Our target is human Toll-like receptor 5 (TLR5), the innate immune sensor of bacterial flagellin, and specifically its intracellular TIR domain: YKYDAYLCFSSKDFTWVQNALLKHLDTQYSDQNRFNLCFEERDFVPGENRIANIQDAIWNSRKIVCLVSRHFLRDGWCLEAFSYAQGRCLSDLNSALIMVVVGSLSQYQLMKHQSIRGFVQKQQYLRWPEDLQDVGWFLHKLSQQI

We start from this nanobody: EVQLVESGGGLVQPGGSLRLSCAASGFTFSDYRMGWFRQAPGQEREFVALISWSGGSTDYSDSAKGRFTISRDNAKNTVYLQMNSLKPEDTGVYFCAAIEYIYDSSETYDYWGQGTQVTVSS

Backbone model:
């Protein structure tokens, strides 16, 4: 695989993703970080079809991490990417898709979205901690799954 | 097999202290937030205290704040509740509980202990 993980998130969440995840996980942010990550704002090929870039990122990454926020759920491209990643997981012998819920989203609110419903019903997701003191533990847990 | 075994309950006079312990086995203890709940006769089980995976964050019910302290020792797979300045209304069965964040764990507890009786009376 070209990447350890593709981070799928709404562009409206980019500043949060940069500060919370990229600065601590991505090798291009620090040589002490562990993972070679892919994300749209840096790694997508300019001038190519956006769906083609999403498909390439999904198939060239060992893991796909979807950061499911309210912005993610309102973004048709994010939901489409989730559906493509599920298709890859069904064709593979291992689980490549990691779902991370960010923000105050109840299971009822998540269940309204067909694209993610299977993961929500099985409770196959991590929840970003509300308490900042637990962020270090969460990043360790996420790193174990990548 | 998952087990949560509480100990340290008993009879104590008002103003006294007790230290509850909960020994965990059968799962990776450090992957779970740990909590204490209590149940008085004829009442629903109520939240007392919660501690984060590392022990770096704690939360308490209004009735427990300032009197009770939750702590954990991940090397010993044990969570504790230090209860000071006990009152008769603290009487009940105290349960240890574990919650794994992976399964939408904010409101759902995955494992429960059998409980230990705490009685506060003169």
């Amino acid at each position: 695989y070209k990447y350890d993980a593709y981070l799928c998130f709404s562009s409206k969440d980019f500043t949060w993703v940069q500060n919370a995840l990229l600065k601590h996980l991505d090798t291009q942010y620090s040589d002490q970080n562990r993972f070679n990550l892919c994300f749209e704002e840096r790694d997508f090929v300019p001038g190519e079809n956006r769906i083609a870039n999403i498909q390439d990122a999904i198939w060239n990454s060992r893991k796909i991490v979807c950061l499911v926020s309210r912005h993610f759920l309102r973004d048709g491209w994010c939901l489409e990417a989730f559906s493509y990643a599920q298709g890859r997981c069904l064709s593979d012998l291992n689980s490549a898709l990691i779902m991370v819920v960010v923000g105050s989203l109840s299971q009822y609110q998540l269940m309204k979205h067909q694209s993610i419903r299977g993961f929500v019903q099985k409770q196959q997701y991590l929840r970003w901690p509300e308490d900042l003191q637990d962020v270090g533990w969460f990043l360790h847990k996420l790193s174990q799954q990548i | 097999e998952v087990q949560l075994v509480e100990s340290g309950g008993g009879l104590v006079q008002p103003g006294g202290s007790l230290r509850l312990s909960c020994a965990a086995s059968g799962f990776t203890f450090s992957d779970y937030r740990m909590g204490w709940f209590r149940q008085a006769p004829g009442q629903e089980r109520e939240f007392v205290a919660l501690i984060s995976w590392s022990g770096g964050s704690t939360d308490y019910s209004d009735s427990a704040k300032g009197r009770f302290t939750i702590s954990r020792d991940n090397a010993k797979n044990t969570v504790y509740l230090q209860m000071n300045s006990l009152k008769p209304e603290d009487t009940g069965v105290y349960f240890c509980a574990a919650i794994e964040y992976i399964y939408d764990s904010s409101e759902t507890y995955d494992y429960w202990g059998q409980g230990t009786q705490v009685t506060v009376s003169s």

Residues are numbered sequentially along each chain, not by an antibody scheme. The site on TLR5 combines helical stretches around W16, R70 and L132 with loops carrying G103, S104 and W128 through D131. Every structure and outcome here is computed, with no affinity measurement behind it. Each variant is built on the best design so far, the incumbent.

We begin with W53K and S57K in CDR2 and D104Y in CDR3. The starting nanobody has no reliable placement on TLR5, so we cannot say what the old residues touch. The predicted verdict: inconsequential. The placement stays uncertain, and we keep the start.

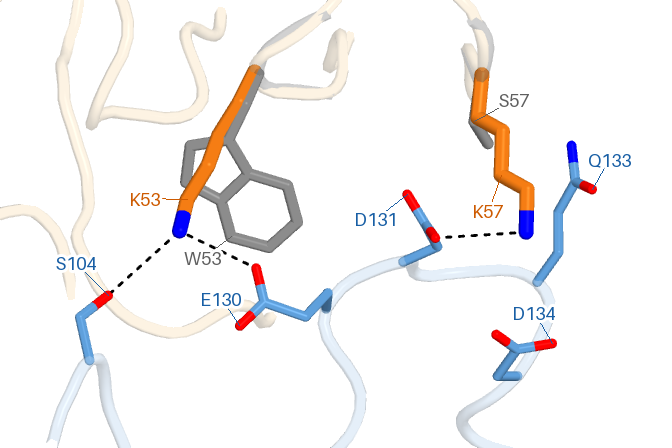
W53K and S57K near target S104, E130 and D131, with the old binder overlaid on the new pose, old side chains gray, new ones orange and target residues blue. The close-ups each come from a single predicted structure, whose polar contacts are dashed; some don't hold up in repeat predictions, and the text doesn't count them.

Next, E107G removes an acidic CDR3 side chain whose partners are unknown. Relative to the incumbent, it makes an equally poor predicted binder. There is still no trustworthy pose, and the edit is dropped.

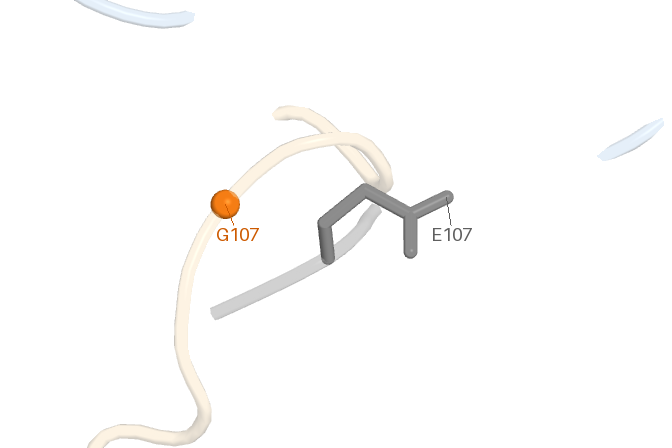
E107G, with the old binder overlaid on the new pose.

Now take D31M in CDR1, S52Y and W53Y in CDR2, and I102M in CDR3, again without known contacts. This binder is predicted to match the incumbent. It finds no convincing placement either, so the start stands.

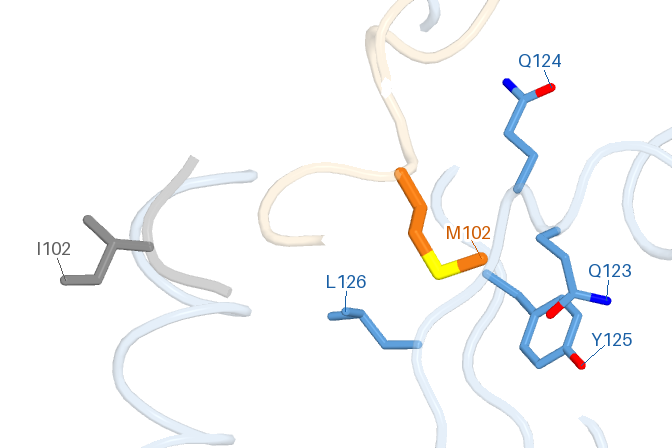
I102M near target Q123 through L126, with the old binder overlaid on the new pose.

We try R33A in CDR1 with A98R, I99V and E107G in CDR3, still with no contacts to consult. These edits render the binder far more potent in prediction, and it becomes the incumbent. A credible pose appears, yet none of the new residues steadily touches TLR5, so their contacts don't explain the gain. E107G did nothing alone, which suggests that at least one companion edit is needed.

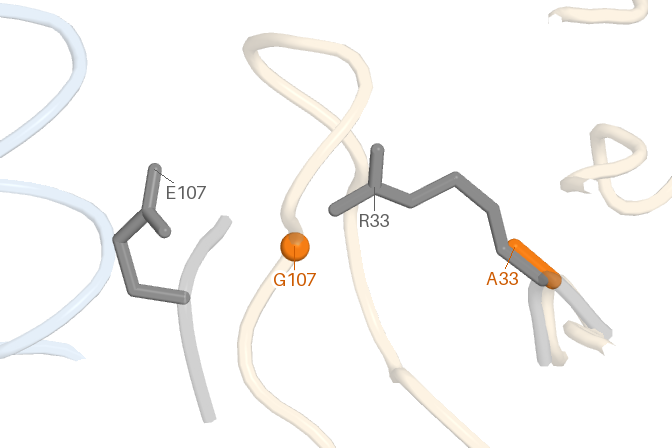
R33A and E107G, with the old binder overlaid on the new pose.

Then come R98A, reversing an edit at a position with no lasting contact, and S105A, where the serine grazes target L132. Taken together, they appear to favor modelled binding greatly, and both carry forward. A98 has no steady partner and A105 still only grazes L132, but binder S54 gains a backbone hydrogen bond to target E130. The benefit may be indirect, through how the loops settle.

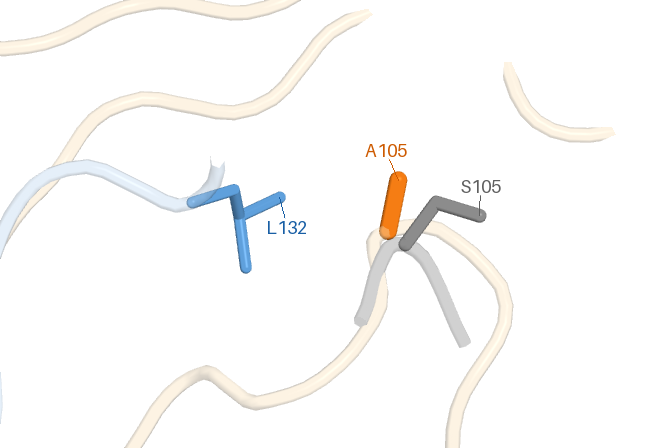
S105A beside target L132.

Consider D31Q, W53N, S54I, G55Y and I102W. Binder D31 forms a salt bridge with target R70 and a hydrogen bond with S104. Binder W53 rests against target S104 and E130, a glutamate that S54 hydrogen-bonds and G55 brushes. Binder I102 makes a backbone hydrogen bond to target W128 and leans on L132. The computed verdict: severely detrimental. The reliable pose vanishes, probably because several anchors are disturbed at once, and the incumbent stays.

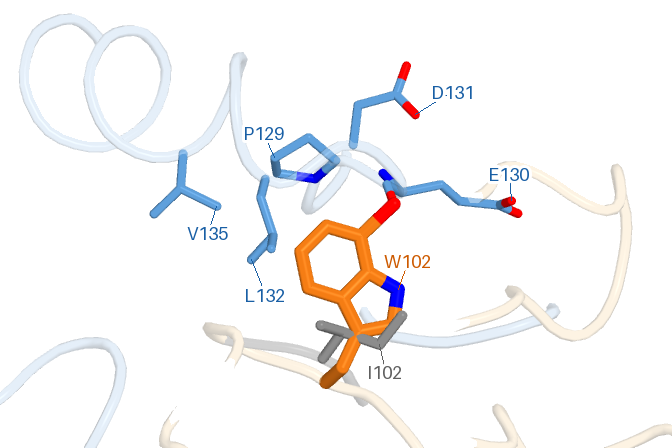
I102W near target P129, E130, D131, L132 and V135.

Our next variant combines A33Y with A105R, S106E, G107Q and T108E. Among the old residues, only T108, against target T15, and A105, skimming L132, register any contact. Relative to the incumbent, this makes a better predicted binder, and we adopt all five edits.

Y33 now lies against target E130 and hydrogen-bonds its backbone, while position 108 lets go of T15. Binder W53 reaches target G103, and Y101 trades its bond to target D13 for contact with S69 and a bond to the R70 backbone. Binder L50 and E100 lose their links to target L132 and H71, respectively. Y33 is a plausible contributor, but this variant doesn't isolate it.

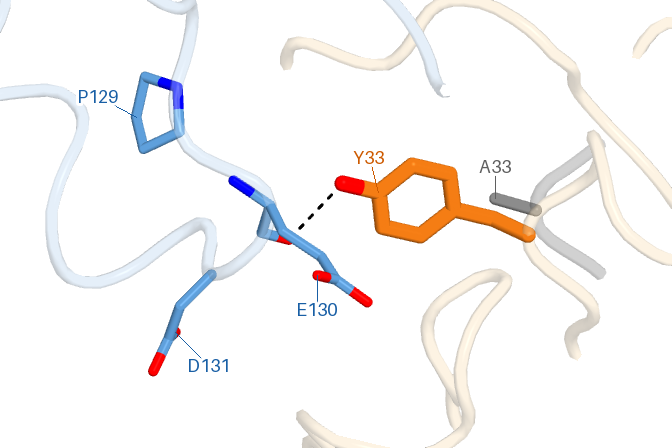
A33Y with target P129, E130 and D131.

Now we try S57R, D59L and R105A. Binder S57 touches and hydrogen-bonds target D131, D59 in CDR2 has no steady partner, and R105 just reaches target L132. This binder is expected to roughly match the incumbent, which we keep. R57 lies along target E130 and D131, L59 meets Q133, and L50 regains L132, but S54 loses its backbone bond to E130. Gains and losses may cancel.

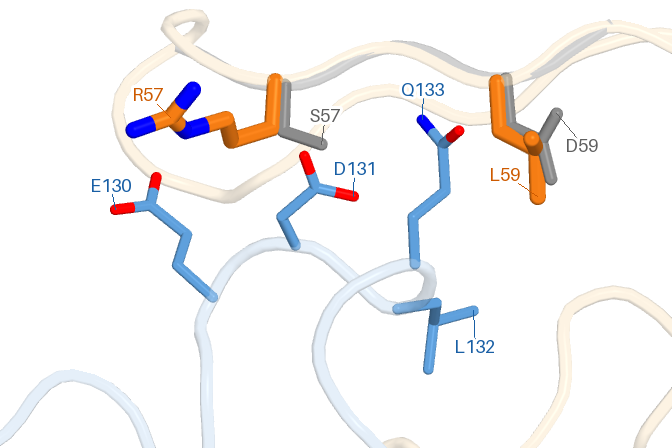
S57R and D59L beside target E130 through Q133.

What about D59L alone, replacing that unengaged aspartate? It leaves predicted potency about where it was, so the incumbent holds. The leucine settles against target L132 and Q133, but binder S57 loses its hydrogen bond to target D131, perhaps another even trade.

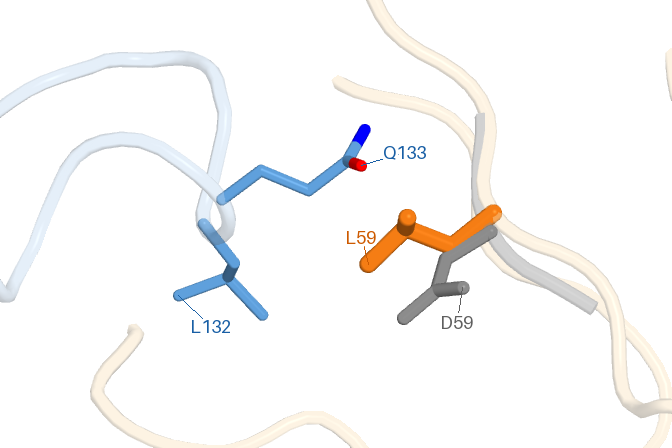
D59L with target L132 and Q133.

Now pair D59L with R105A, trimming the arginine that skims target L132. Together, they appear to favor computed binding slightly, giving us a new incumbent. L59 contacts target Q133, A105 still grazes L132, and nothing is lost elsewhere. The small gain may come from adding packing while sparing the CDR2 hydrogen bonds, which neither preceding variant managed.

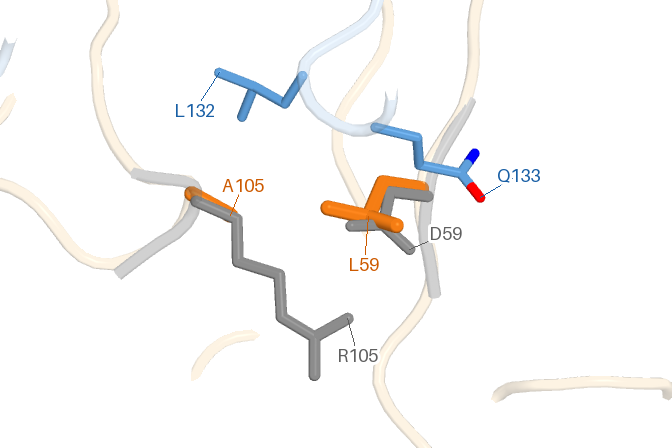
D59L and R105A with target L132 and Q133.

Next are Y33M and I102Y. Binder Y33 holds target E130 by packing and a hydrogen bond, while I102 makes backbone hydrogen bonds to target W16 and W128 and touches L132. The predicted verdict: strongly detrimental, so neither edit is kept.

Both new residues retain the packing, but M33 loses the bond to E130 and Y102 the bond to W16. Binder E100 also gives up its salt bridge to target R70, and Y101 its hold on S69 and the R70 backbone. They bond to target H71 and D13 instead, and L59 picks up L132. CDR3 seems to shift unfavorably, though we can't assign that to either edit.

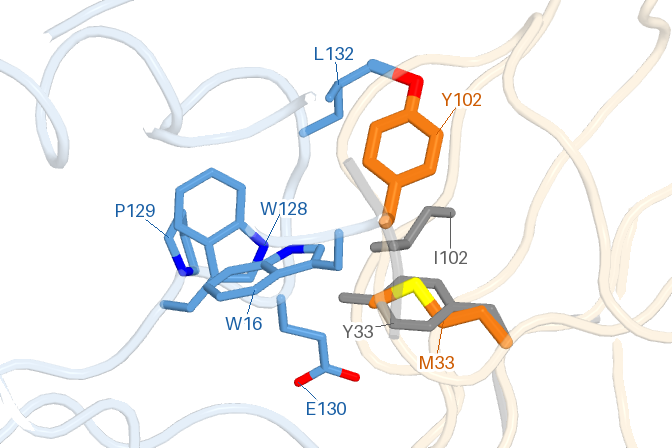
I102Y and Y33M among target W16, W128, E130 and L132.

Take I102M by itself, changing that same isoleucine beside target W16, W128 and L132. Relative to the incumbent, it makes an equivalent modelled binder, and isoleucine stays. Methionine preserves the same contacts, likely because backbone bonds need no particular side chain and a flexible hydrophobic one still suits L132.

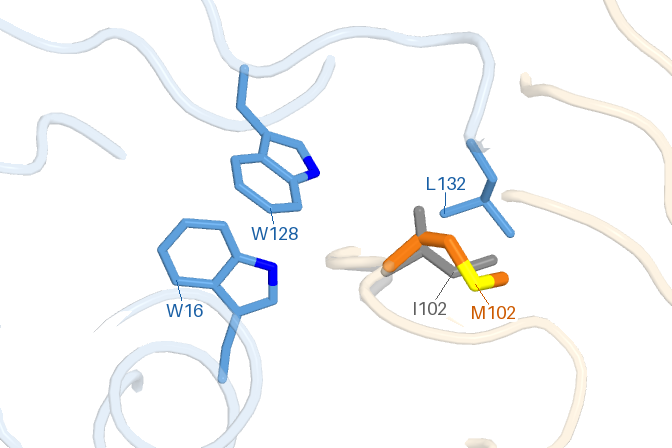
I102M with target W16, W128 and L132.

One position back, Y101D replaces a CDR3 tyrosine that nestles among target W16, S69, H71, V102 and G103 and hydrogen-bonds the R70 backbone. This binder is predicted to underperform the incumbent, and we discard it. Aspartate keeps only the W16 and V102 contacts and sits near target D13, another negative charge. Lost packing and repulsion probably both contribute.

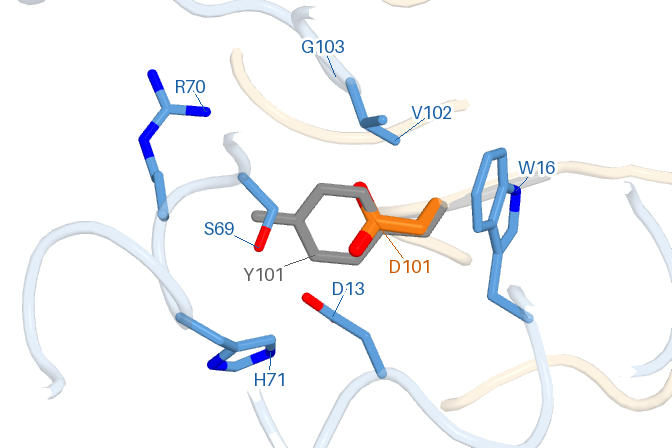
Y101D among target D13, W16, S69, R70, H71, V102 and G103.

In CDR2, L59F enlarges the residue resting on target Q133. Taken on its own, it appears neutral for predicted binding, and leucine stays. Phenylalanine still meets Q133, and binder L50 gains target L132. However, Y101 loses target H71 and its bond to R70, and binder Y103 leaves target W16, so the extra bulk may simply redistribute contact.

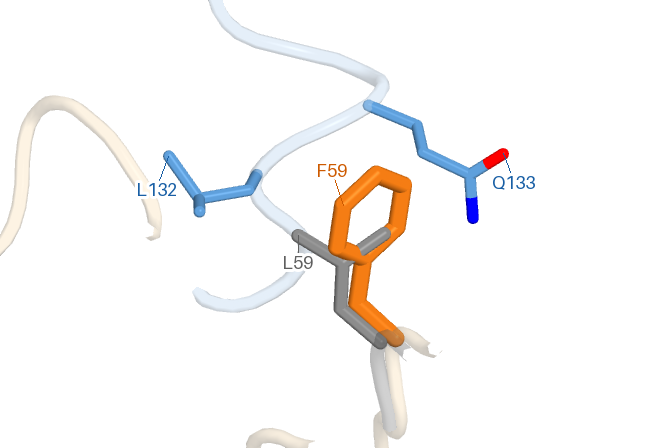
L59F with target L132 and Q133.

The best design overall is therefore the incumbent established by D59L with R105A. It differs from the start by R33Y, D59L, I99V, S105A, S106E, E107Q and T108E, and is predicted to bind far better, with a confidently modelled interface.

Here is its sequence: EVQLVESGGGLVQPGGSLRLSCAASGFTFSDYYMGWFRQAPGQEREFVALISWSGGSTLYSDSAKGRFTISRDNAKNTVYLQMNSLKPEDTGVYFCAAVEYIYDAEQEYDYWGQGTQVTVSS

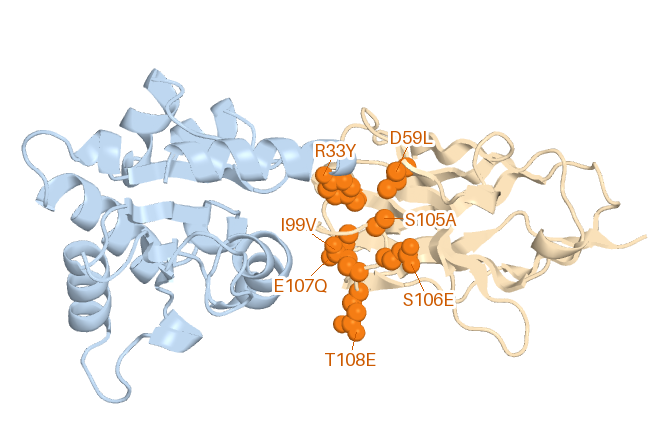
The whole final complex, with TLR5 pale blue, the nanobody pale orange and side chains that differ from the start as orange spheres.

So what does this target want? In CDR3, the predictions favor a tyrosine at binder position 101 between target W16 and H71, a hydrophobic isoleucine or methionine at 102 with its backbone bonds intact, and Y103 against target W16, N19 and A20. In the favored pose, acidic binder residues D31 and E100 pair with target R70. Binder Y33, S52, W53 and S54 surround target E130 with rings and hydroxyls, and the small S57 bonds to target D131, though none of these is tested alone. At binder position 59, leucine or phenylalanine can cover target Q133, for a slight benefit at most.

The predictions argue against putting an acid at binder position 101 near target D13, combining Y33M with I102Y, or replacing the anchors of all three loops at once. They favor added packing that leaves the hydrogen bonds around target E130 and D131 in place.